Scientist: The target is an endonuclease domain-containing protein, or possibly one domain of it, and the binder is a nanobody.

Target: MASNEFGAATARESTHNRARRLRRGMTHPERLLWSVLRNRGLGGLKFRRQCPIGSYVVDFYCHERRLVVEVDGESHEGQEKKDARRQEFLQEFGYQVFRVTNDEVLSNLEGVALGIAKAAGVMV

Starting nanobody: QVQLVESGGGVVQPGRSLRLSCAASGSISSLFNVGWYRQAPGKQRELVASIFVLIDVTNYADSVKGRFTISRDNSKNTMYLQMNSLKPEDTAVYYCYAIYISRNPGGYDSVAEYWGQGTQVTVSS

In silico complex, binder last:
């Protein structure tokens, strides 16, 4: 009789480990932006990363302001229809969407951070 | 490289005040965010106060609002945490931190995060 009360598979997937597994999917521009958003770094707002909303997983989300931040690569030329549906879904359910490109994050991180702060209503 | 050095910790009685300082030295890049974290025994490190430097917006943990004040003196490259009305629950190691945005020669930005070694604050009767 083999009893695996804590089965290795079930013991490996804590809520914390699931969140860590999701984090492994970030691109370099996304990680750079996260480094200024994390730990309430942008005006005290709490951002979450890789946040599921409906059938989508958004890059960053601030619940307090219902603000979604998306970092889009330019390799998505054939994805305009899917991107439009994603945008419509988020807006229909009351989310504000702030969208930036990889290049904007890499070459103007301070400007991106200011834009997010403005969208979130943190600007004094 | 930037080095952060905290000072001002100590042992005080409840209701008293302390002022922590965090002096920055070394190479200078654009300062983005500064602040204080604390870690009590057996607890996770938590944000206490921060300054979003670009627009000078401060943020405080709910547990310290109205009692603690974060500030900085640009001429001395020093950040301060004024801690008034101290409670035993404020006992922790306090760490300053700073986030800088660096300018690479190729025109792309990078982010550097620095932490101090920590200073002990003990509030007990």
């Amino acid at each position: 009789m083999a009893s695996n009360e804590f089965g290795a598979a079930t013991a490996r997937e804590s809520t914390h480990n699931r969140a860590r597994r999701l984090r492994r999917g970030m691109t370099h521009p996304e990680r750079l932006l996260w480094s200024v958003l994390r730990n309430r770094g942008l005006g005290g707002l709490k951002f979450r990363r890789q946040c599921p909303i409906g059938s989508y997983v958004v890059d960053f989300y601030c619940h307090e302001r219902r603000l979604v931040v998306e970092v889009d690569g330019e390799s998505h030329e054939g994805q305009e229809k899917k991107d439009a549906r994603r945008q419509e879904f988020l807006q229909e359910f009351g989310y504000q969407v702030f969208r930036v490109t990889n290049d904007e994050v890499l070459s103007n991180l301070e400007g991106v951070a200011l834009g997010i702060a403005k969208a979130a209503g943190v600007m004094v | 490289q930037v080095q952060l050095v905290e000072s001002g910790g100590g042992v005080v009685q409840p209701g008293r005040s302390l002022r922590l300082s965090c002096a920055a030295s070394g190479s200078i890049s654009s300062l983005f965010n500064v602040g204080w974290y604390r870690q009590a025994p057996g607890k996770q490190r938590e944000l206490v106060a921060s300054i979003f430097v670009l627009i000078d917006v401060t943020n405080y943990a709910d547990s310290v609002k109205g009692r603690f004040t974060i500030s900085r003196d640009n001429s001395k490259n020093t950040m301060y945490l004024q801690m008034n009305s101290l409670k035993p629950e404020d006992t922790a190691v306090y760490y300053c931190y700073a986030i800088y945005i660096s300018r690479n020669p190729g025109g792309y930005d990078s982010v550097a995060e620095y932490w101090g070694q920590g200073t002990q604050v003990t509030v007990s009767s």

What is the site like?

Colleague: Numbering each chain sequentially, it spans the target's helical residues Leu32 to Val36 and Asp103 to Ala117, plus loops around Arg38 to Gly44 and Val122. It is largely hydrophobic, with charges including Arg38 and Glu110. Every structure and effect here comes from prediction, with nothing measured.

Scientist: Is the V111A/E113D mutant an improvement over the starting nanobody?

Colleague: Yes, a predicted improvement, and it becomes the baseline. In CDR3, Val111 packs against the target's Leu32, Ser35 and Val36, which alanine only grazes, while Asp113 keeps the salt bridge to target Arg38. The binder's Tyr97 and Ile99 gain contact with target Asn39 and Val36, respectively. Smaller side chains may let the loop settle closer, though neither swap is tested alone.

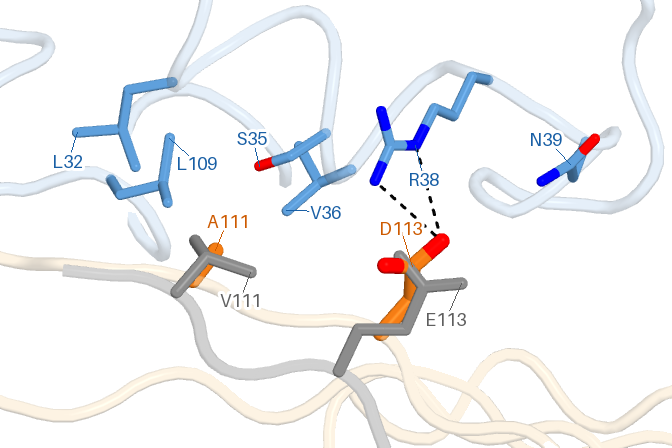
V111A/E113D near target Leu32, Ser35, Val36 and Arg38, with old side chains gray, new ones orange and target residues blue. These views use one predicted model apiece and draw its polar contacts as dashes; the text follows the consensus of the predictions, so the two can differ.

Scientist: Which way does affinity move with S30I/F32D/I55A?

Colleague: Sharply downward in the prediction, with no reliable binding pose. Ser30 only brushes target Glu110, but Phe32 in CDR1 covers target Val36 and Ala113, and Ile55 in CDR2 meets target Val122 and Met123. Putting a charge on one hydrophobic patch while uncovering another is probably costly.

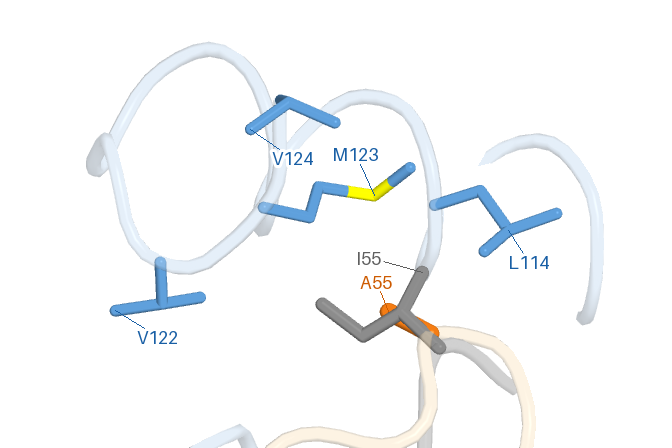
I55A beside target Leu114, Val122 and Met123.

Scientist: Is S110N worth pursuing?

Colleague: No, it is predicted to bind worse. Either residue at this CDR3 position barely reaches target Leu32. Elsewhere, the binder's Tyr108 gains contacts and Ile99 trades target Val36 for Ser35, while Phe52 loses target Gly43 and Ala117. That lost packing may matter, but the local contacts don't explain it.

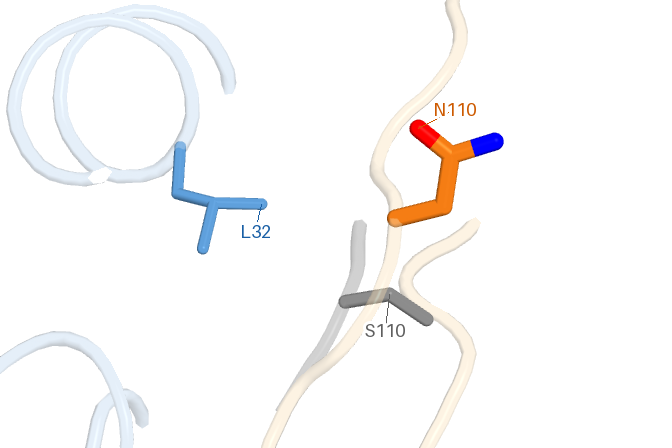
S110N beside target Leu32.

Scientist: Does R103K/D113V show enhanced affinity?

Colleague: No, predicted affinity is greatly diminished, and the model cannot place the binder confidently. In the baseline's CDR3, Arg103 hydrogen-bonds to the backbone of target Ser107, and Asp113 pairs with target Arg38. Lysine keeps its position's charge, whereas valine cannot form a salt bridge, making it my main suspect.

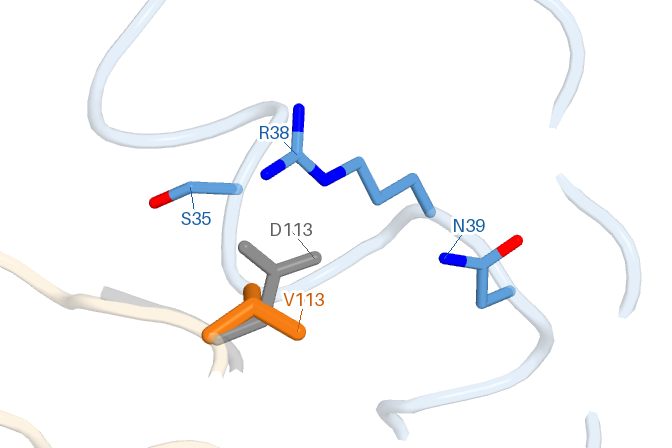
D113V laid onto the baseline's pose, near target Ser35, Arg38 and Asn39.

Scientist: Does D109Y improve on the baseline?

Colleague: Yes, the model favors it, so it carries forward. Asp109 in CDR3 contacts target Leu106 and Leu109. Tyrosine keeps the backbone hydrogen bond to Leu106, packs along target Ser107 through Glu110, and hydrogen-bonds to Glu110. Broader coverage and one less negative charge near that glutamate plausibly outweigh the binder's Ile101 losing target Val36 and Leu109.

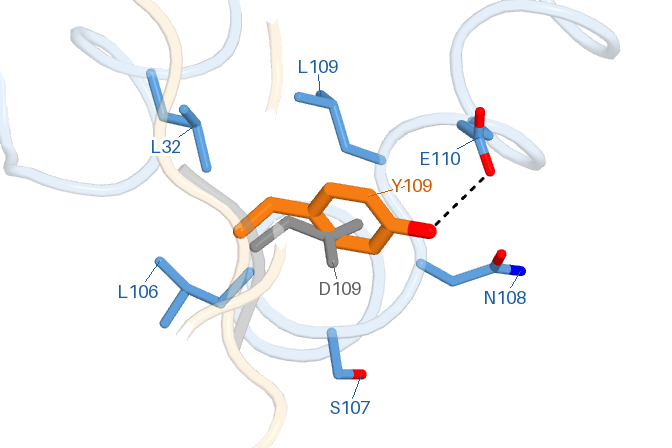
D109Y alongside target Leu106 through Glu110.

Scientist: Where does L54K/D113L take affinity?

Colleague: Far downward, as computed, with no convincing pose. Leu54 in CDR2 rests against target Glu110 and Leu114. Lysine might suit the glutamate but is a poor partner for the leucine, and Leu113 forfeits the salt bridge to target Arg38. Either could be responsible.

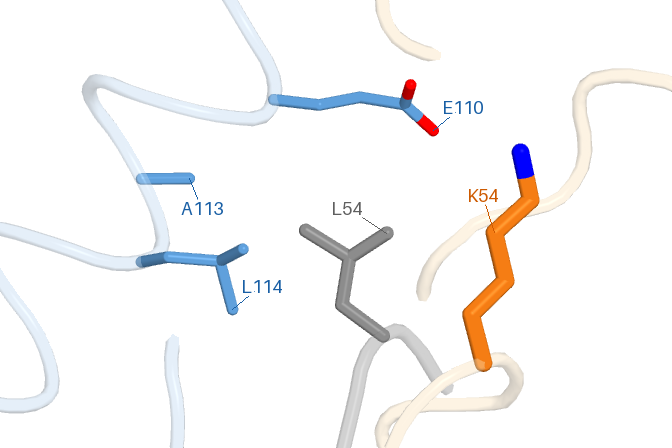
L54K laid onto the baseline's pose, near target Glu110, Ala113 and Leu114.

Scientist: Is F32Y worth taking further?

Colleague: Not for binding, which is predicted to be about unchanged. The ring still covers target Val36 and Ala113, and tyrosine adds a hydrogen bond to Val36's backbone. However, the binder's Ile99 loses target Gly41, and Tyr109 loses its hydrogen bond to target Glu110, perhaps cancelling the gain. Phe32 stays.

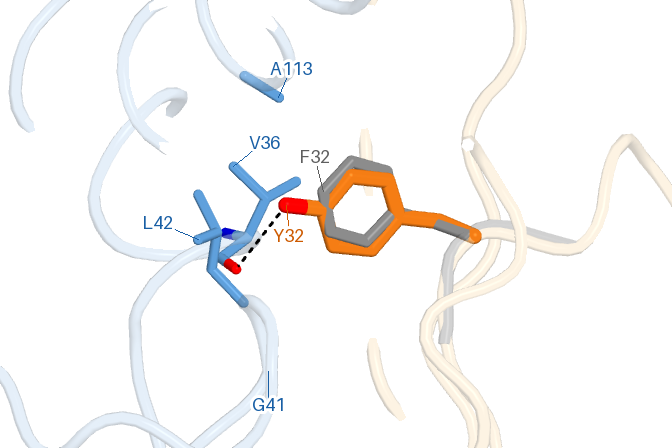
F32Y near target Val36, Gly41 and Ala113.

Scientist: Is affinity enhanced with Y108M?

Colleague: No, the model has it diminished. Both side chains at this CDR3 position pack against target Leu106 and Ser107, but only tyrosine hydrogen-bonds to target Asp103. The hydroxyl, or the ring's shape, seems to supply something flexible methionine cannot.

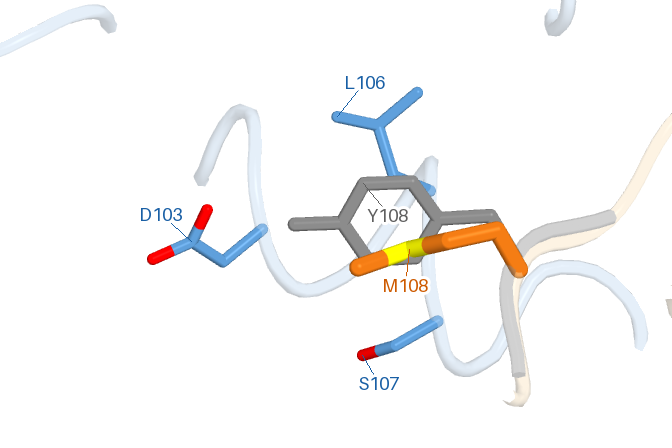
Y108M near target Asp103, Leu106 and Ser107.

Scientist: Is S50Y/F52R/Y108R an improvement?

Colleague: No, it is a large predicted step backward, without a dependable pose. In CDR2, Ser50 just reaches target Gly44, and Phe52 lies against target Leu42, Gly43 and Ala117. Tyr50 may crowd the loop, Arg52 brings charge to a nonpolar surface, and Arg108 removes the ring beside target Leu106. Their effects can't be separated.

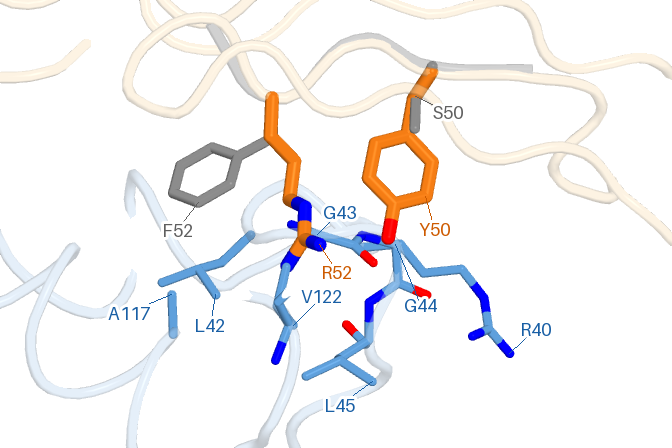
F52R and S50Y laid onto the baseline's pose, near target Leu42, Gly43, Gly44 and Ala117.

Scientist: Which direction does affinity go with Y109K?

Colleague: Its predicted value stays put, so Tyr109 remains. Lysine keeps the backbone bond to target Leu106, packs along the same stretch, and replaces the hydrogen bond to target Glu110 with a salt bridge. The binder's Ile101 also regains target Val36 and Leu109. A long side chain that complements Glu110 apparently suffices, aromatic or not.

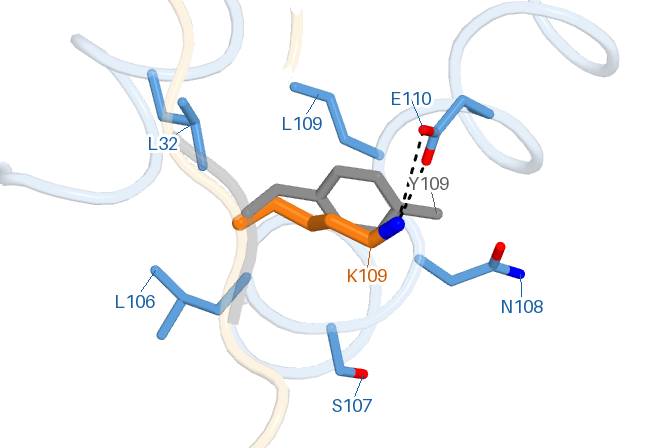
Y109K alongside target Leu106 through Glu110.

Scientist: Does F52L/Y108F/Y109F merit pursuing?

Colleague: No, it is expected to bind far worse, and no pose is trustworthy. Leucine offers less surface to target Leu42 and Ala117, while the phenylalanines lack the hydroxyls for bonding to target Asp103 and Glu110. Each swap looks conservative, but small losses may add up.

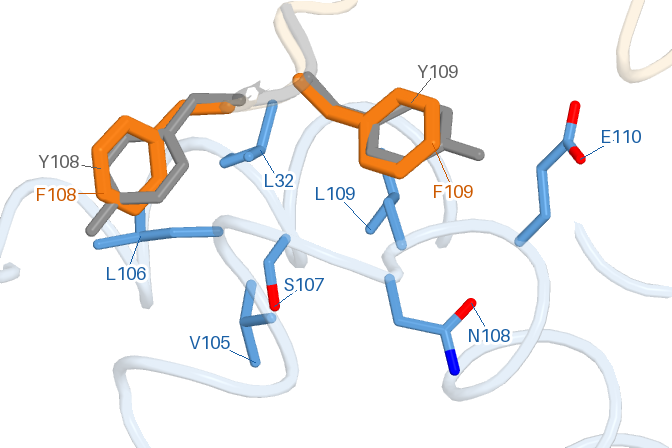
Y108F and Y109F near target Leu106, Ser107, Leu109 and Glu110.

Scientist: Does S30K/I55V/G106S have enhanced affinity?

Colleague: Yes, it is enhanced in the prediction, making this the baseline. Ser30 in CDR1 has no steady contact, whereas lysine forms a salt bridge with target Glu110. Val55 touches target Met123 as isoleucine does, and the binder's Phe52 gains target Val122. CDR3 position 106 has no lasting contact either way. The salt bridge is a likely contributor, though it isn't isolated.

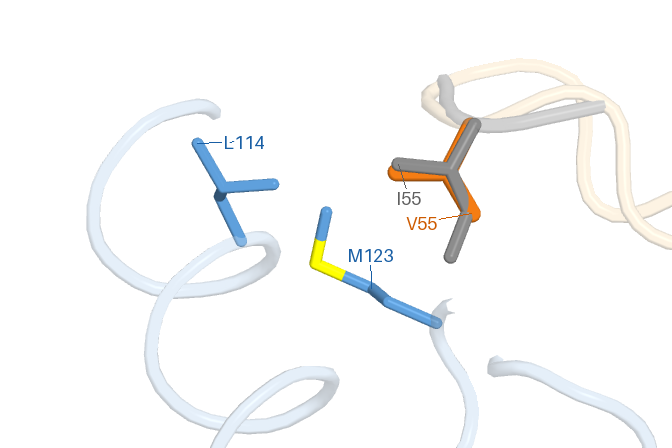
I55V near target Leu114 and Met123, with the old binder laid onto the new pose.

Scientist: Is N33S an improvement?

Colleague: No, it is predicted to be on par, so Asn33 stays. Both CDR1 residues pack against target Gly41, and serine adds a hydrogen bond to its backbone. That may be offset by the binder's Phe52 losing target Val122 and Asn59 losing its bond to target Gly43.

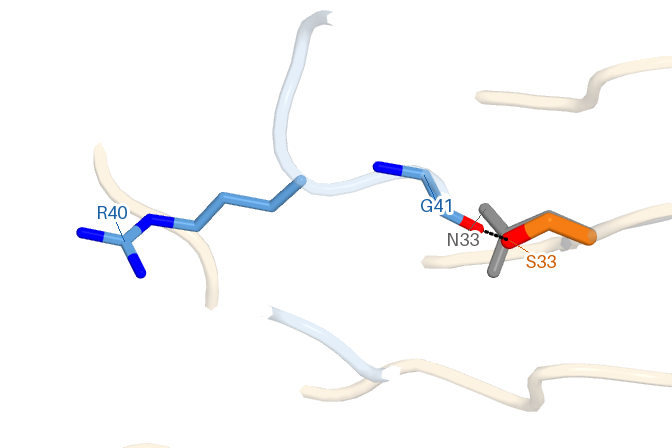
N33S beside target Arg40 and Gly41.

Scientist: How does affinity move with Y97H?

Colleague: Essentially nowhere, according to the model, and the baseline stands. Tyr97 in CDR3 packs against and hydrogen-bonds to target Asn39. The shorter histidine hardly reaches it, but the binder's Asp113 picks up a hydrogen bond to Asn39, which may compensate.

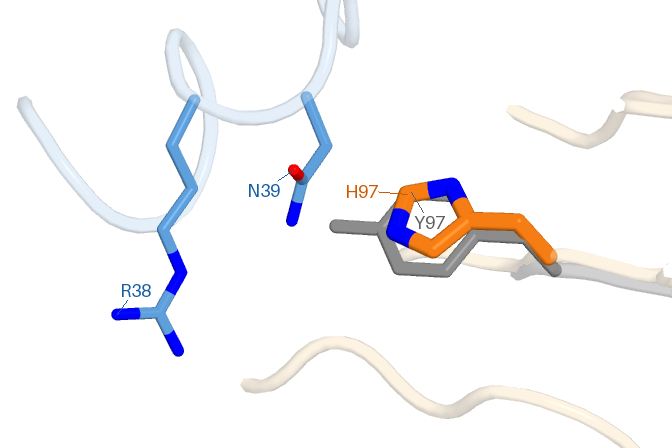
Y97H near target Arg38 and Asn39.

Scientist: Is F32R/N59L worth pursuing?

Colleague: No, modelled binding is far worse, with no credible pose. Arginine replaces the ring on target Val36 and Ala113 with a charged group, and leucine removes the CDR2 side chain that could hydrogen-bond to target Gly43's backbone. Both charged replacements for Phe32 accompany large drops, though always alongside other swaps.

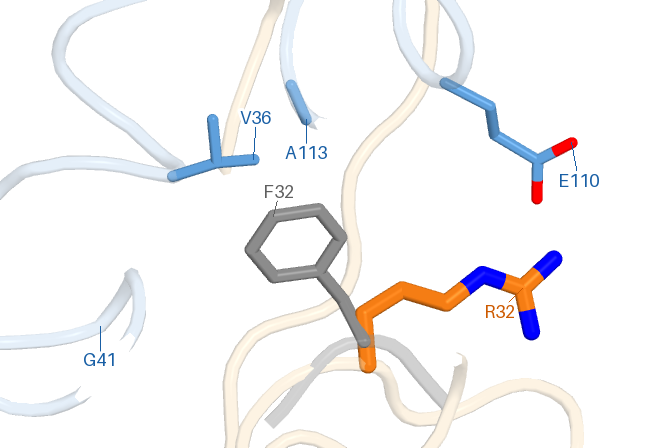
F32R laid onto the baseline's pose, near target Val36, Glu110 and Ala113.

Scientist: Does F32Y/G107N/D113W enhance affinity?

Colleague: No, computed affinity is greatly diminished, and the pose is uncertain. F32Y alone is neutral in an earlier baseline, so suspicion falls on CDR3. Gly107 only skims target Ser107, but asparagine could restrict the loop, and bulky tryptophan cannot keep Asp113's salt bridge to target Arg38.

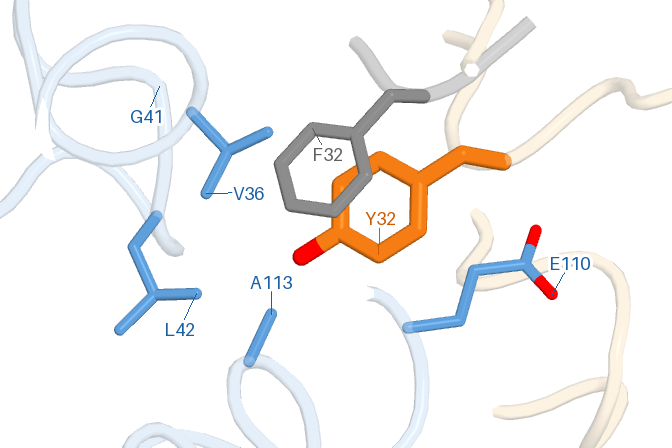
F32Y near target Val36, Leu42 and Ala113.

Scientist: Which design comes out best overall?

Colleague: The one carrying S30K/I55V/G106S/D109Y/V111A/E113D. It is predicted to bind far better than the start, with a confidently modelled interface.

Final nanobody: QVQLVESGGGVVQPGRSLRLSCAASGSISKLFNVGWYRQAPGKQRELVASIFVLVDVTNYADSVKGRFTISRDNSKNTMYLQMNSLKPEDTAVYYCYAIYISRNPSGYYSAADYWGQGTQVTVSS

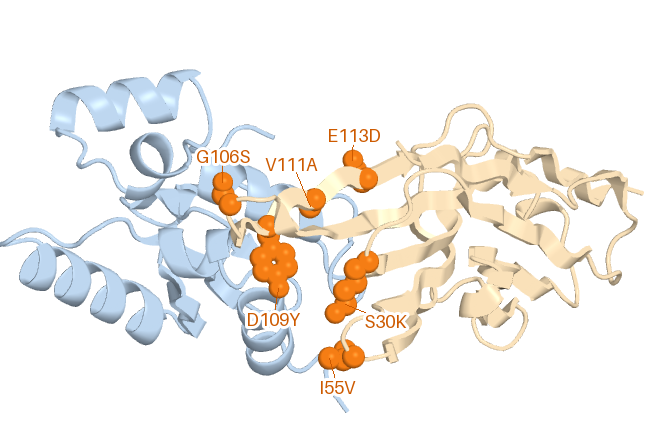
The final complex, with the target pale blue, the binder pale orange and side chains that differ from the start as orange spheres.

Scientist: So what does this target want from a binder?

Colleague: The predictions favor a hydrophobic center: phenylalanine or tyrosine at binder position 32 over target Val36 and Ala113, Phe52 against target Leu42 and Ala117, and aliphatic residues at 54 and 55 for target Leu114 and Met123. In CDR3, they favor tyrosine over methionine at 108, and tyrosine or lysine at 109 reaching target Glu110. Around that center, the best design pairs Asp113 with target Arg38 and Lys30 with target Glu110, and keeps position 111 small.

They disfavor asparagine at binder position 110. They also argue against charges at 32, 52 or 54, losing the acid at 113, and trimming several contact residues together, although those warnings rest on combined swaps.